# Interface replacements in an antibody Fv against a Legionellales HTH luxR-type domain-containing protein

Target sequence: MTIDHVDNQIIKMIVNGCHVNDIAEDTNKSKRYILYRLSDLKTSFNCKTTPQLIYMLATSGLIK

Starting Fv: VH: EVQLVQSGAEVKKPGASVKVSCKASGYISPSDSLHWVRQAPGQGLEWIGGIIPKLDIIKYRQKFQGRVTMTADTSTSTVYMELSSLRSEDTAVYYCARLQYVHIGGQMKMLMGVWGQGTLVTVSS VL: DVQVTQSPSSLSASVGDRVTITCRSSQSLLLSNGVNMLSWYLHKPGKAPQLLIYEASNLHSGVPDRFSGSGSGTDFTLTISSLQPEDFATYYCMQLFNSPWTFGQGTKVEIK

Backbone model:
């Protein structure tokens, strides 16, 4: 799996509780694109839901 | 069963650097992170920082910022911690530890249960 | 930074005793999902730290059931219901709620 700078911004913003709409605006991407990348991230990290992905990222102690 | 195997003991002079390796002997999930913790003689445990190798996300405790570098080599399942400008206060046993996420009863649980055997770093003046 | 403080700093006990160690946090360790981000470790000289309890009350795999954890928010307790010879060690609580992650100062459990 390849992580790009948009993916890194998605990760940072989702961990900080930002809505998909805010992430789309900040990255200048569509909502559909953000949801697509979140789906790919969930698969890559063996998470079934977006809340699980957020939990994993937030509890790692390494983000923000 | 994953084991973390660390490099051997090191003796260094003040001002030198040390690089400690931590190799996983089994599968490491992409969601796992590796953390470094040390214990100086007569002291408690102190978190240094950690790395999520898959994301190349790294964080250091502020007191080590500027002296510590953590890297990962995913091809060898090895994480490294390098500490520079060593002082006598850096004499300690350095541990790596694996943060894991497990699915139990439909819930994701987080735990840090796998630790390396420790690496003694002695800084003698 | 979140600080965690253990009590007592040391204790003397005999095999078979009930031992209670407390850990108090400077702020709540309770996540919005109801999980307390507090772990308990056993540490012996020359050995790696051994996880006993994670998420405040979950017994780690392979840990004897004489160990239990309780508490929520700022106050947590590790209990050893009947102390065994292998339990003489130093115990640490660790908060994983906020970085930097911090440990209590340790509680040394010594043979009486």
């Amino acid at each position: 799996m390849t992580i790009d700078h948009v993916d890194n911004q998605i990760i940072k913003m989702i961990v900080n509780g930002c809505h998909v709409n805010d992430i789309a605006e900040d990255t200048n991407k569509s909502k559909r694109y953000i949801l697509y990348r979140l789906s790919d991230l969930k698969t890559s990290f063996n998470c079934k839901t977006t809340p699980q992905l957020i939990y994993m990222l937030a509890t790692s102690g390494l983000i923000k | 069963e994953v084991q973390l195997v660390q490099s051997g003991a090191e003796v260094k002079k003040p001002g030198a650097s040390v690089k400690v390796s931590c190799k996983a002997s089994g599968y490491i999930s992409p969601s796992d992170s590796l953390h470094w913790v040390r214990q100086a003689p007569g002291q408690g445990l102190e978190w240094i920082g950690g790395i999520i190798p898959k994301l190349d996300i790294i964080k250091y405790r502020q007191k080590f910022q500027g002296r510590v570098t953590m890297t990962a080599d995913t091809s060898t399942s090895t994480v490294y911690m390098e500490l520079s400008s060593l002082r006598s206060e850096d004499t300690a046993v350095y541990y790596c530890a694996r943060l894991q996420y497990v699915h139990i009863g439909g819930q994701m649980k987080m735990l840090m249960g796998v630790w390396g055997q420790g690496t003694l770093v002695t800084v003698s003046s | 930074d979140v600080q965690v403080t253990q009590s007592p700093s040391s204790l003397s006990a005999s095999v078979g005793d009930r031992v209670t160690i407390t850990c108090r946090s400077s702020q709540s360790l309770l996540l919005s999902n109801g999980v307390n981000m507090l772990s308990w470790y056993l540490h012996k000289p020359g050995k790696a730290p051994q996880l006993l309890i994670y998420e405040a009350s979950n017994l780690h795999s392979g840990v004897p059931d004489r160990f239990s954890g309780s508490g929520s928010g700022t106050d947590f307790t590790l209990t050893i219901s009947s102390l065994q010879p292998e339990d003489f060690a130093t115990y640490y609580c660790m908060q994983l709620f906020n970085s930097p992650w911090t440990f209590g100062q340790g509680t040394k459990v010594e043979i009486k």

Binder residues are labelled VH or VL and numbered sequentially along each chain, not by an antibody scheme. Unlabelled residues belong to the target. All structures and outcomes below were computed, and none was tested experimentally.

The site on the luxR-type protein was largely helical. CDR-H3 lay along Gln52, Tyr55, Met56, Thr59 and Ser60, while CDR-H1 and CDR-H2 covered hydrophobic residues including Ile3, Ile11, Phe45, Leu62 and Ile63. The VL loops met Tyr55 and the stretch from Thr59 to Gly61, where helix gave way to loop.

## VL W101Y

The VL W101Y mutant was level with the start in predicted affinity. In CDR-L3, tryptophan had rested against Ser60 and Gly61. Tyrosine kept only Gly61 but hydrogen-bonded to its backbone. Among other shifts, VH Lys59 also bonded to that backbone, while VH Leu55 left Ile3 and Ile11. Gains and losses may have cancelled, and tryptophan was retained.

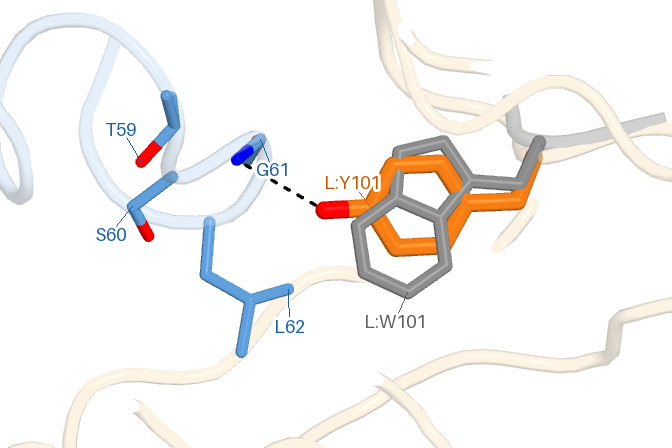
VL W101Y near Thr59, Ser60, Gly61 and Leu62, with the old binder laid onto the new pose (old side chain gray, new orange, target residues blue). Each close-up shows one of several predicted models, with close polar atoms joined by dashes; the text counts only contacts that most of the models share.

## VH Y101L

With VH Y101L, the Fv was predicted to bind far more loosely. This CDR-H3 tyrosine had packed against Tyr55 and Met56 and hydrogen-bonded to Thr59 and the backbones of Met56 and Ser60. The mutant could not be placed reliably, but leucine lacks both the ring and the hydroxyl, which probably explained the loss. Tyrosine stayed.

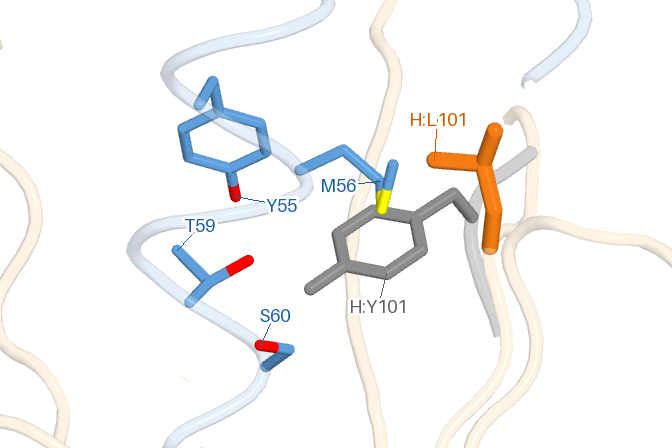
VH Y101L with Tyr55, Met56, Thr59 and Ser60.

## VH S31Y and VL W101S

Together, VH S31Y and VL W101S likely disfavored complex formation strongly, and both were dropped. VH Ser31 in CDR-H1 had touched Phe45 and Met56, where tyrosine might have been too bulky. Serine in place of VL Trp101 removed the ring covering Ser60 and Gly61. No dependable structure emerged, and neither replacement could be blamed alone.

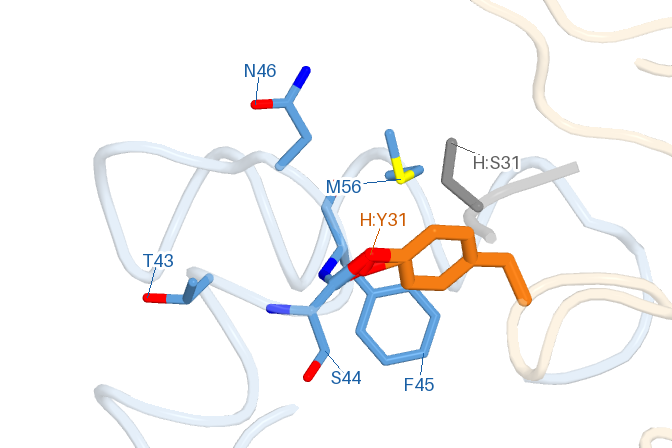
VH S31Y with Ser44, Phe45, Asn46 and Met56.

## VH Y101F and VL E55D

The mutant carrying VH Y101F and VL E55D showed a large loss of predicted affinity and was set aside. Its pose was uncertain. Phenylalanine lacked the hydrogen-bonding hydroxyl of VH Tyr101, and aspartate might have been too short to reproduce the bond from VL Glu55, in CDR-L2, to Tyr55. Either or both could have mattered.

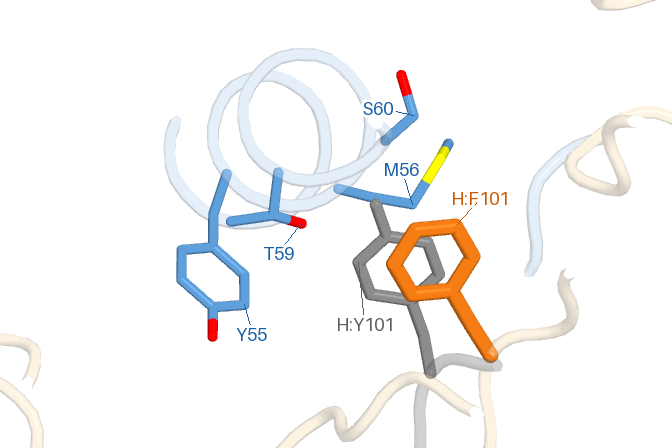
VH Y101F beside Tyr55, Met56, Thr59 and Ser60.

## VH M108Y

With VH M108Y in place, the Fv was expected to bind about as before. The CDR-H3 methionine had lain against Gln52 and Tyr55. Tyrosine kept both, hydrogen-bonded to Gln52 and reached Met56, while VH Ser31 lost its own Met56 contact. The exchange brought no clear benefit, so methionine remained.

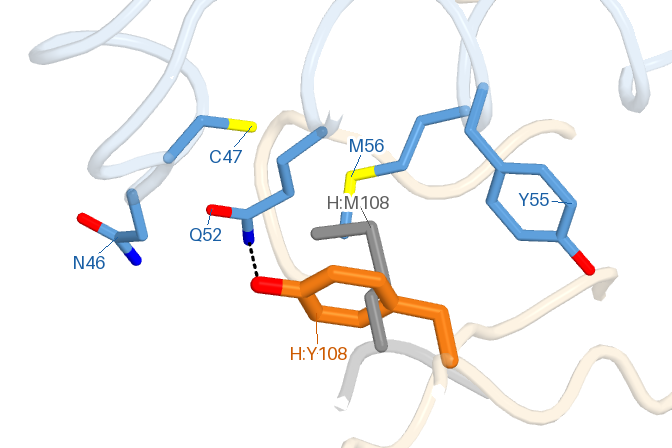
VH M108Y with Cys47, Gln52, Tyr55 and Met56.

## VH K59V and VL V35T

VH K59V with VL V35T likely disfavored complex formation, and the pair was not kept. VH Lys59 in CDR-H2 had leaned on Leu62, whereas VL Val35 in CDR-L1 had only grazed Tyr55. The shorter valine may have failed to reach Leu62, but the pose was unreliable and the two effects could not be separated.

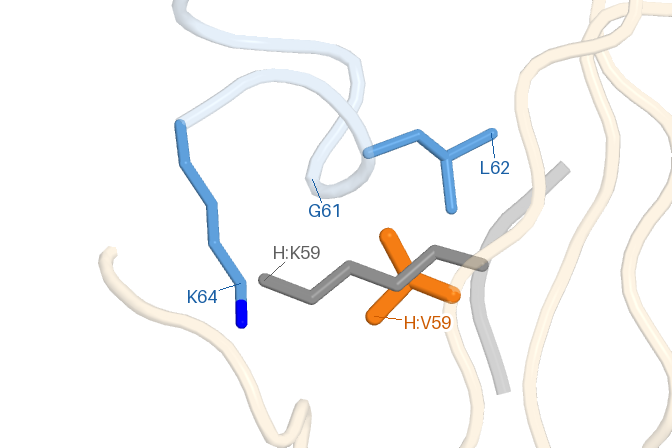
VH K59V with Gly61, Leu62 and Lys64.

## VL W101F

The VL W101F mutant left predicted affinity about unchanged. Phenylalanine held Gly61 but gave up Ser60, and VH His103 gained packing against Asn46. Taken with the tyrosine mutant, this suggested that a smaller aromatic ring over Gly61 was enough. Tryptophan was still carried forward.

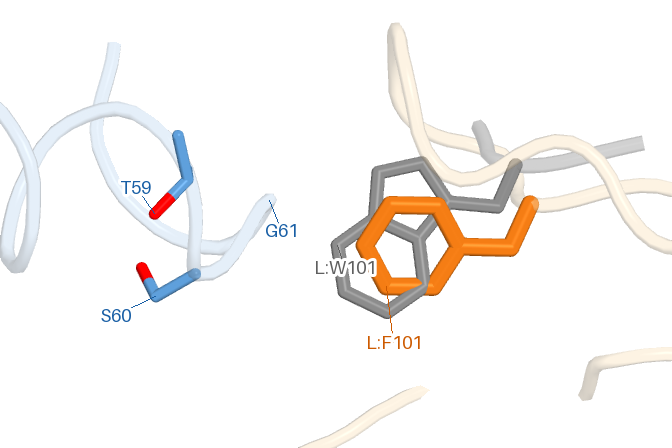
VL W101F with Thr59, Ser60 and Gly61.

## VH I51L

After VH I51L, modelled binding was much as before. Both isomers merely brushed Leu62 from CDR-H2, consistent with a peripheral position, although VH Lys54 lost contact with Phe45. The start remained the best design so far.

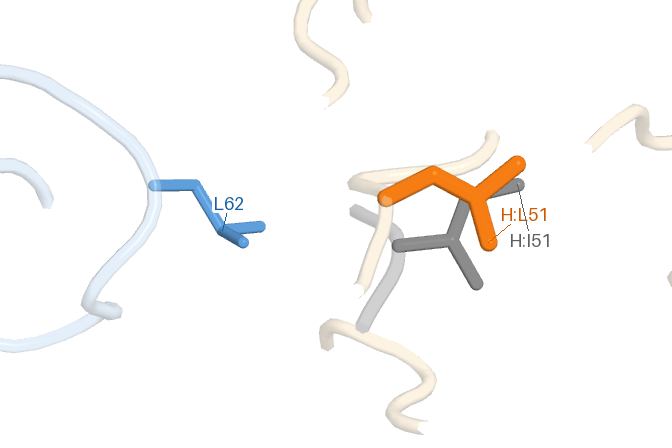
VH I51L beside Leu62.

## VH M110Q

VH M110Q likely favored complex formation, and this mutant became the best design so far. The CDR-H3 methionine had packed against Tyr55 and Thr59. Glutamine stayed against Tyr55 and hydrogen-bonded to both the side chain and the backbone of Thr59. With similar reach, its amide apparently satisfied polar groups that methionine could only cover.

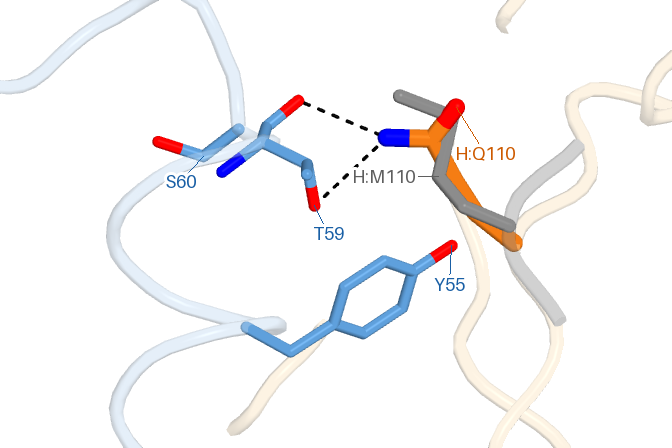
VH M110Q with Tyr55, Thr59 and Ser60.

## VH I57Y and VH M108L

Adding VH I57Y and VH M108L gave a gain in predicted affinity, and both were carried forward. In CDR-H2, VH Ile57 had contacted Leu62 and Ile63. Tyrosine left Leu62, kept Ile63 and extended to Ile11 and Asn8, hydrogen-bonding to the latter.

VH Leu108 kept Gln52 and Tyr55 but lost a Cys47 contact that methionine had made in the preceding design. Elsewhere, VH His103 reached Lys48, and VH Lys54 left Phe45 and traded a hydrogen bond to the Met1 backbone for packing. The tyrosine's reach was a plausible source of the gain, but neither replacement was tried alone.

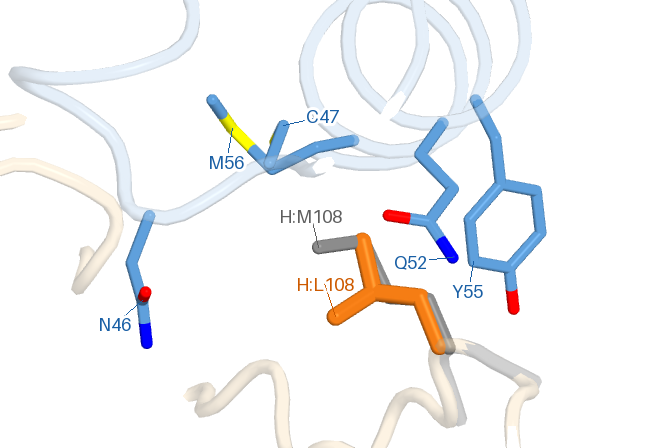
VH M108L with Cys47, Gln52, Tyr55 and Met56.

## VH H103D

With VH H103D, the Fv was predicted to bind about as well as the best design so far. The CDR-H3 histidine had hydrogen-bonded to the Asn46 backbone and rested on Lys48. Aspartate instead formed a salt bridge with Lys48 and a hydrogen bond to Gln52, which the VH Gly106 backbone also engaged. The cost of stripping water from the charges may have offset these bonds. Histidine was kept.

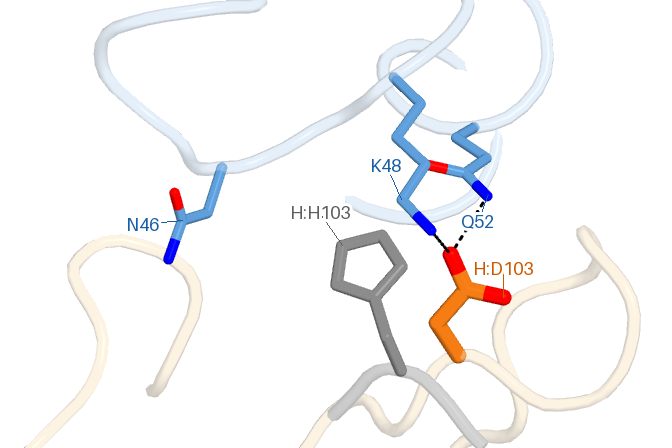
VH H103D with Asn46, Lys48 and Gln52.

## VH Y101R and VH G106L

VH Y101R with VH G106L likely disfavored complex formation by a wide margin, and both were discarded. No trustworthy pose was obtained. Arginine put a flexible, charged chain where the tyrosine ring had met Tyr55 and Met56. VH Gly106 had scarcely reached Gln52, but leucine could have restricted the CDR-H3 backbone. The earlier VH Y101L result suggested that losing the tyrosine contributed.

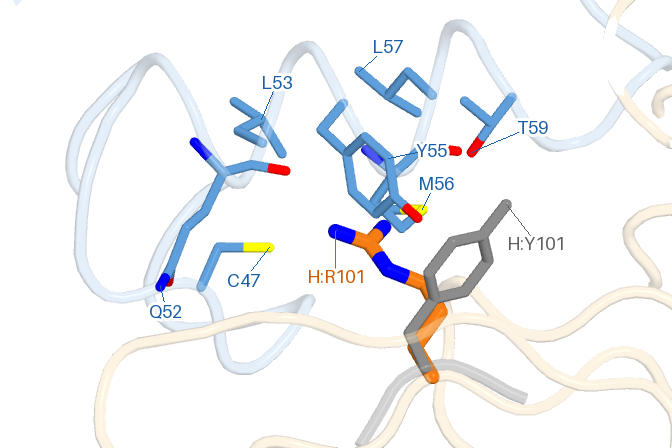
VH Y101R laid onto the earlier design's pose, with Gln52, Tyr55, Met56 and Thr59.

## VH K54S

The VH K54S mutant gained predicted affinity and became the best design so far. The CDR-H2 lysine had lain against Met1, whereas serine made only glancing contact with Ile3 and Phe45. The contacts did not explain the gain, though removing a long, charged side chain beside a hydrophobic patch may have helped.

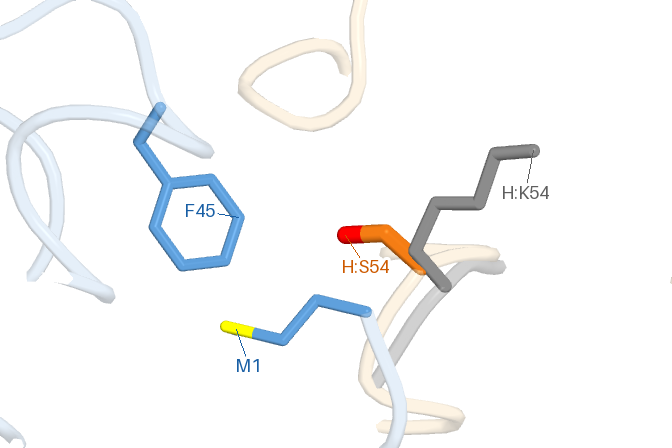
VH K54S with Met1 and Phe45.

## VH Q110R and VL S99T

Once VH Q110R and VL S99T were introduced, the Fv was expected to bind more loosely, so neither was kept. Arginine packed against Thr59 and still bonded to its backbone, but lost the bond to its side chain and the contacts with Tyr55. In CDR-L3, threonine touched Gly61 without serine's hydrogen bond to that backbone. VH Leu99, VH Tyr101 and VL Met37 also lost packing, suggesting that one or both larger residues disturbed the fit along the helix.

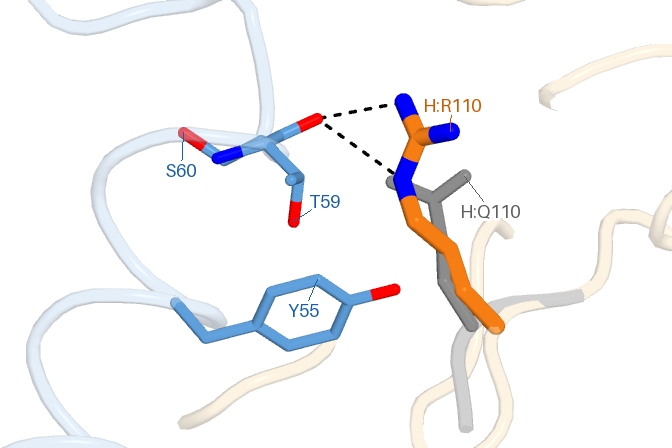
VH Q110R with Tyr55, Thr59 and Ser60.

## VH L108F

VH L108F likely disfavored complex formation strongly, and leucine was retained. Phenylalanine kept leucine's contacts with Gln52 and Tyr55 and added Cys47 and Met56, so the contacts did not account for the loss. Nor did size alone, since tyrosine had been tolerated here in the starting design.

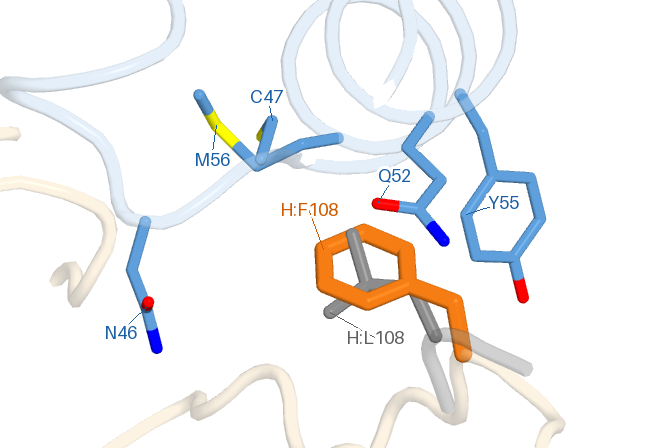
VH L108F with Cys47, Gln52, Tyr55 and Met56.

## The final design and what the target wanted

The best design overall carried VH K54S, I57Y, M108L and M110Q, with VL unchanged. It was predicted to bind far better than the start, and its interface was modelled with confidence.

Final Fv: VH: EVQLVQSGAEVKKPGASVKVSCKASGYISPSDSLHWVRQAPGQGLEWIGGIIPSLDYIKYRQKFQGRVTMTADTSTSTVYMELSSLRSEDTAVYYCARLQYVHIGGQLKQLMGVWGQGTLVTVSS VL: DVQVTQSPSSLSASVGDRVTITCRSSQSLLLSNGVNMLSWYLHKPGKAPQLLIYEASNLHSGVPDRFSGSGSGTDFTLTISSLQPEDFATYYCMQLFNSPWTFGQGTKVEIK

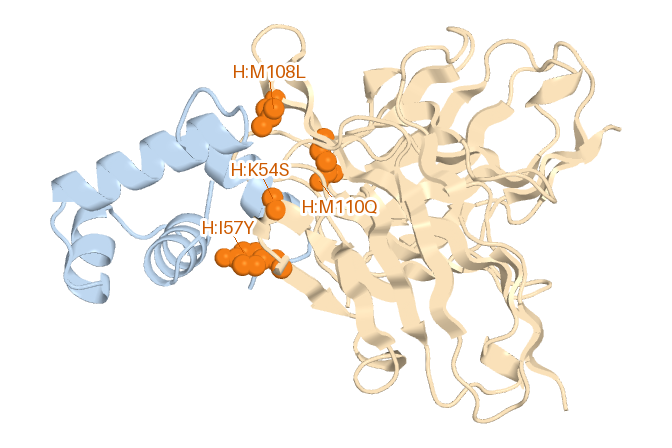
The final complex, with the target pale blue, the binder pale orange and side chains that differ from the start as orange spheres.

The predictions favored a binder that combined packing with hydrogen bonds from Tyr55 to Gly61. Central to this were a tyrosine at VH 101, offering both ring and hydroxyl, and a neutral amide at VH 110 facing Thr59. VL Glu55 and VL Ser99 supplied flanking hydrogen bonds, although neither was varied alone. At VL 101, tryptophan, tyrosine and phenylalanine served about equally over Gly61.

Around the patch formed by Ile3, Ile11 and Phe45, which VH Leu55 covered, the models preferred a small serine to lysine at VH 54. They also favored a tyrosine at VH 57 reaching Asn8, when paired with an aliphatic leucine at VH 108 against Gln52 and Tyr55.

The predictions argued against replacing VH Tyr101 and against phenylalanine at VH 108. They also disfavored VH S31Y with VL W101S, VH K59V with VL V35T, and VH Q110R with VL S99T. Extra contacts, even a salt bridge to Lys48, were not by themselves enough to improve predicted binding.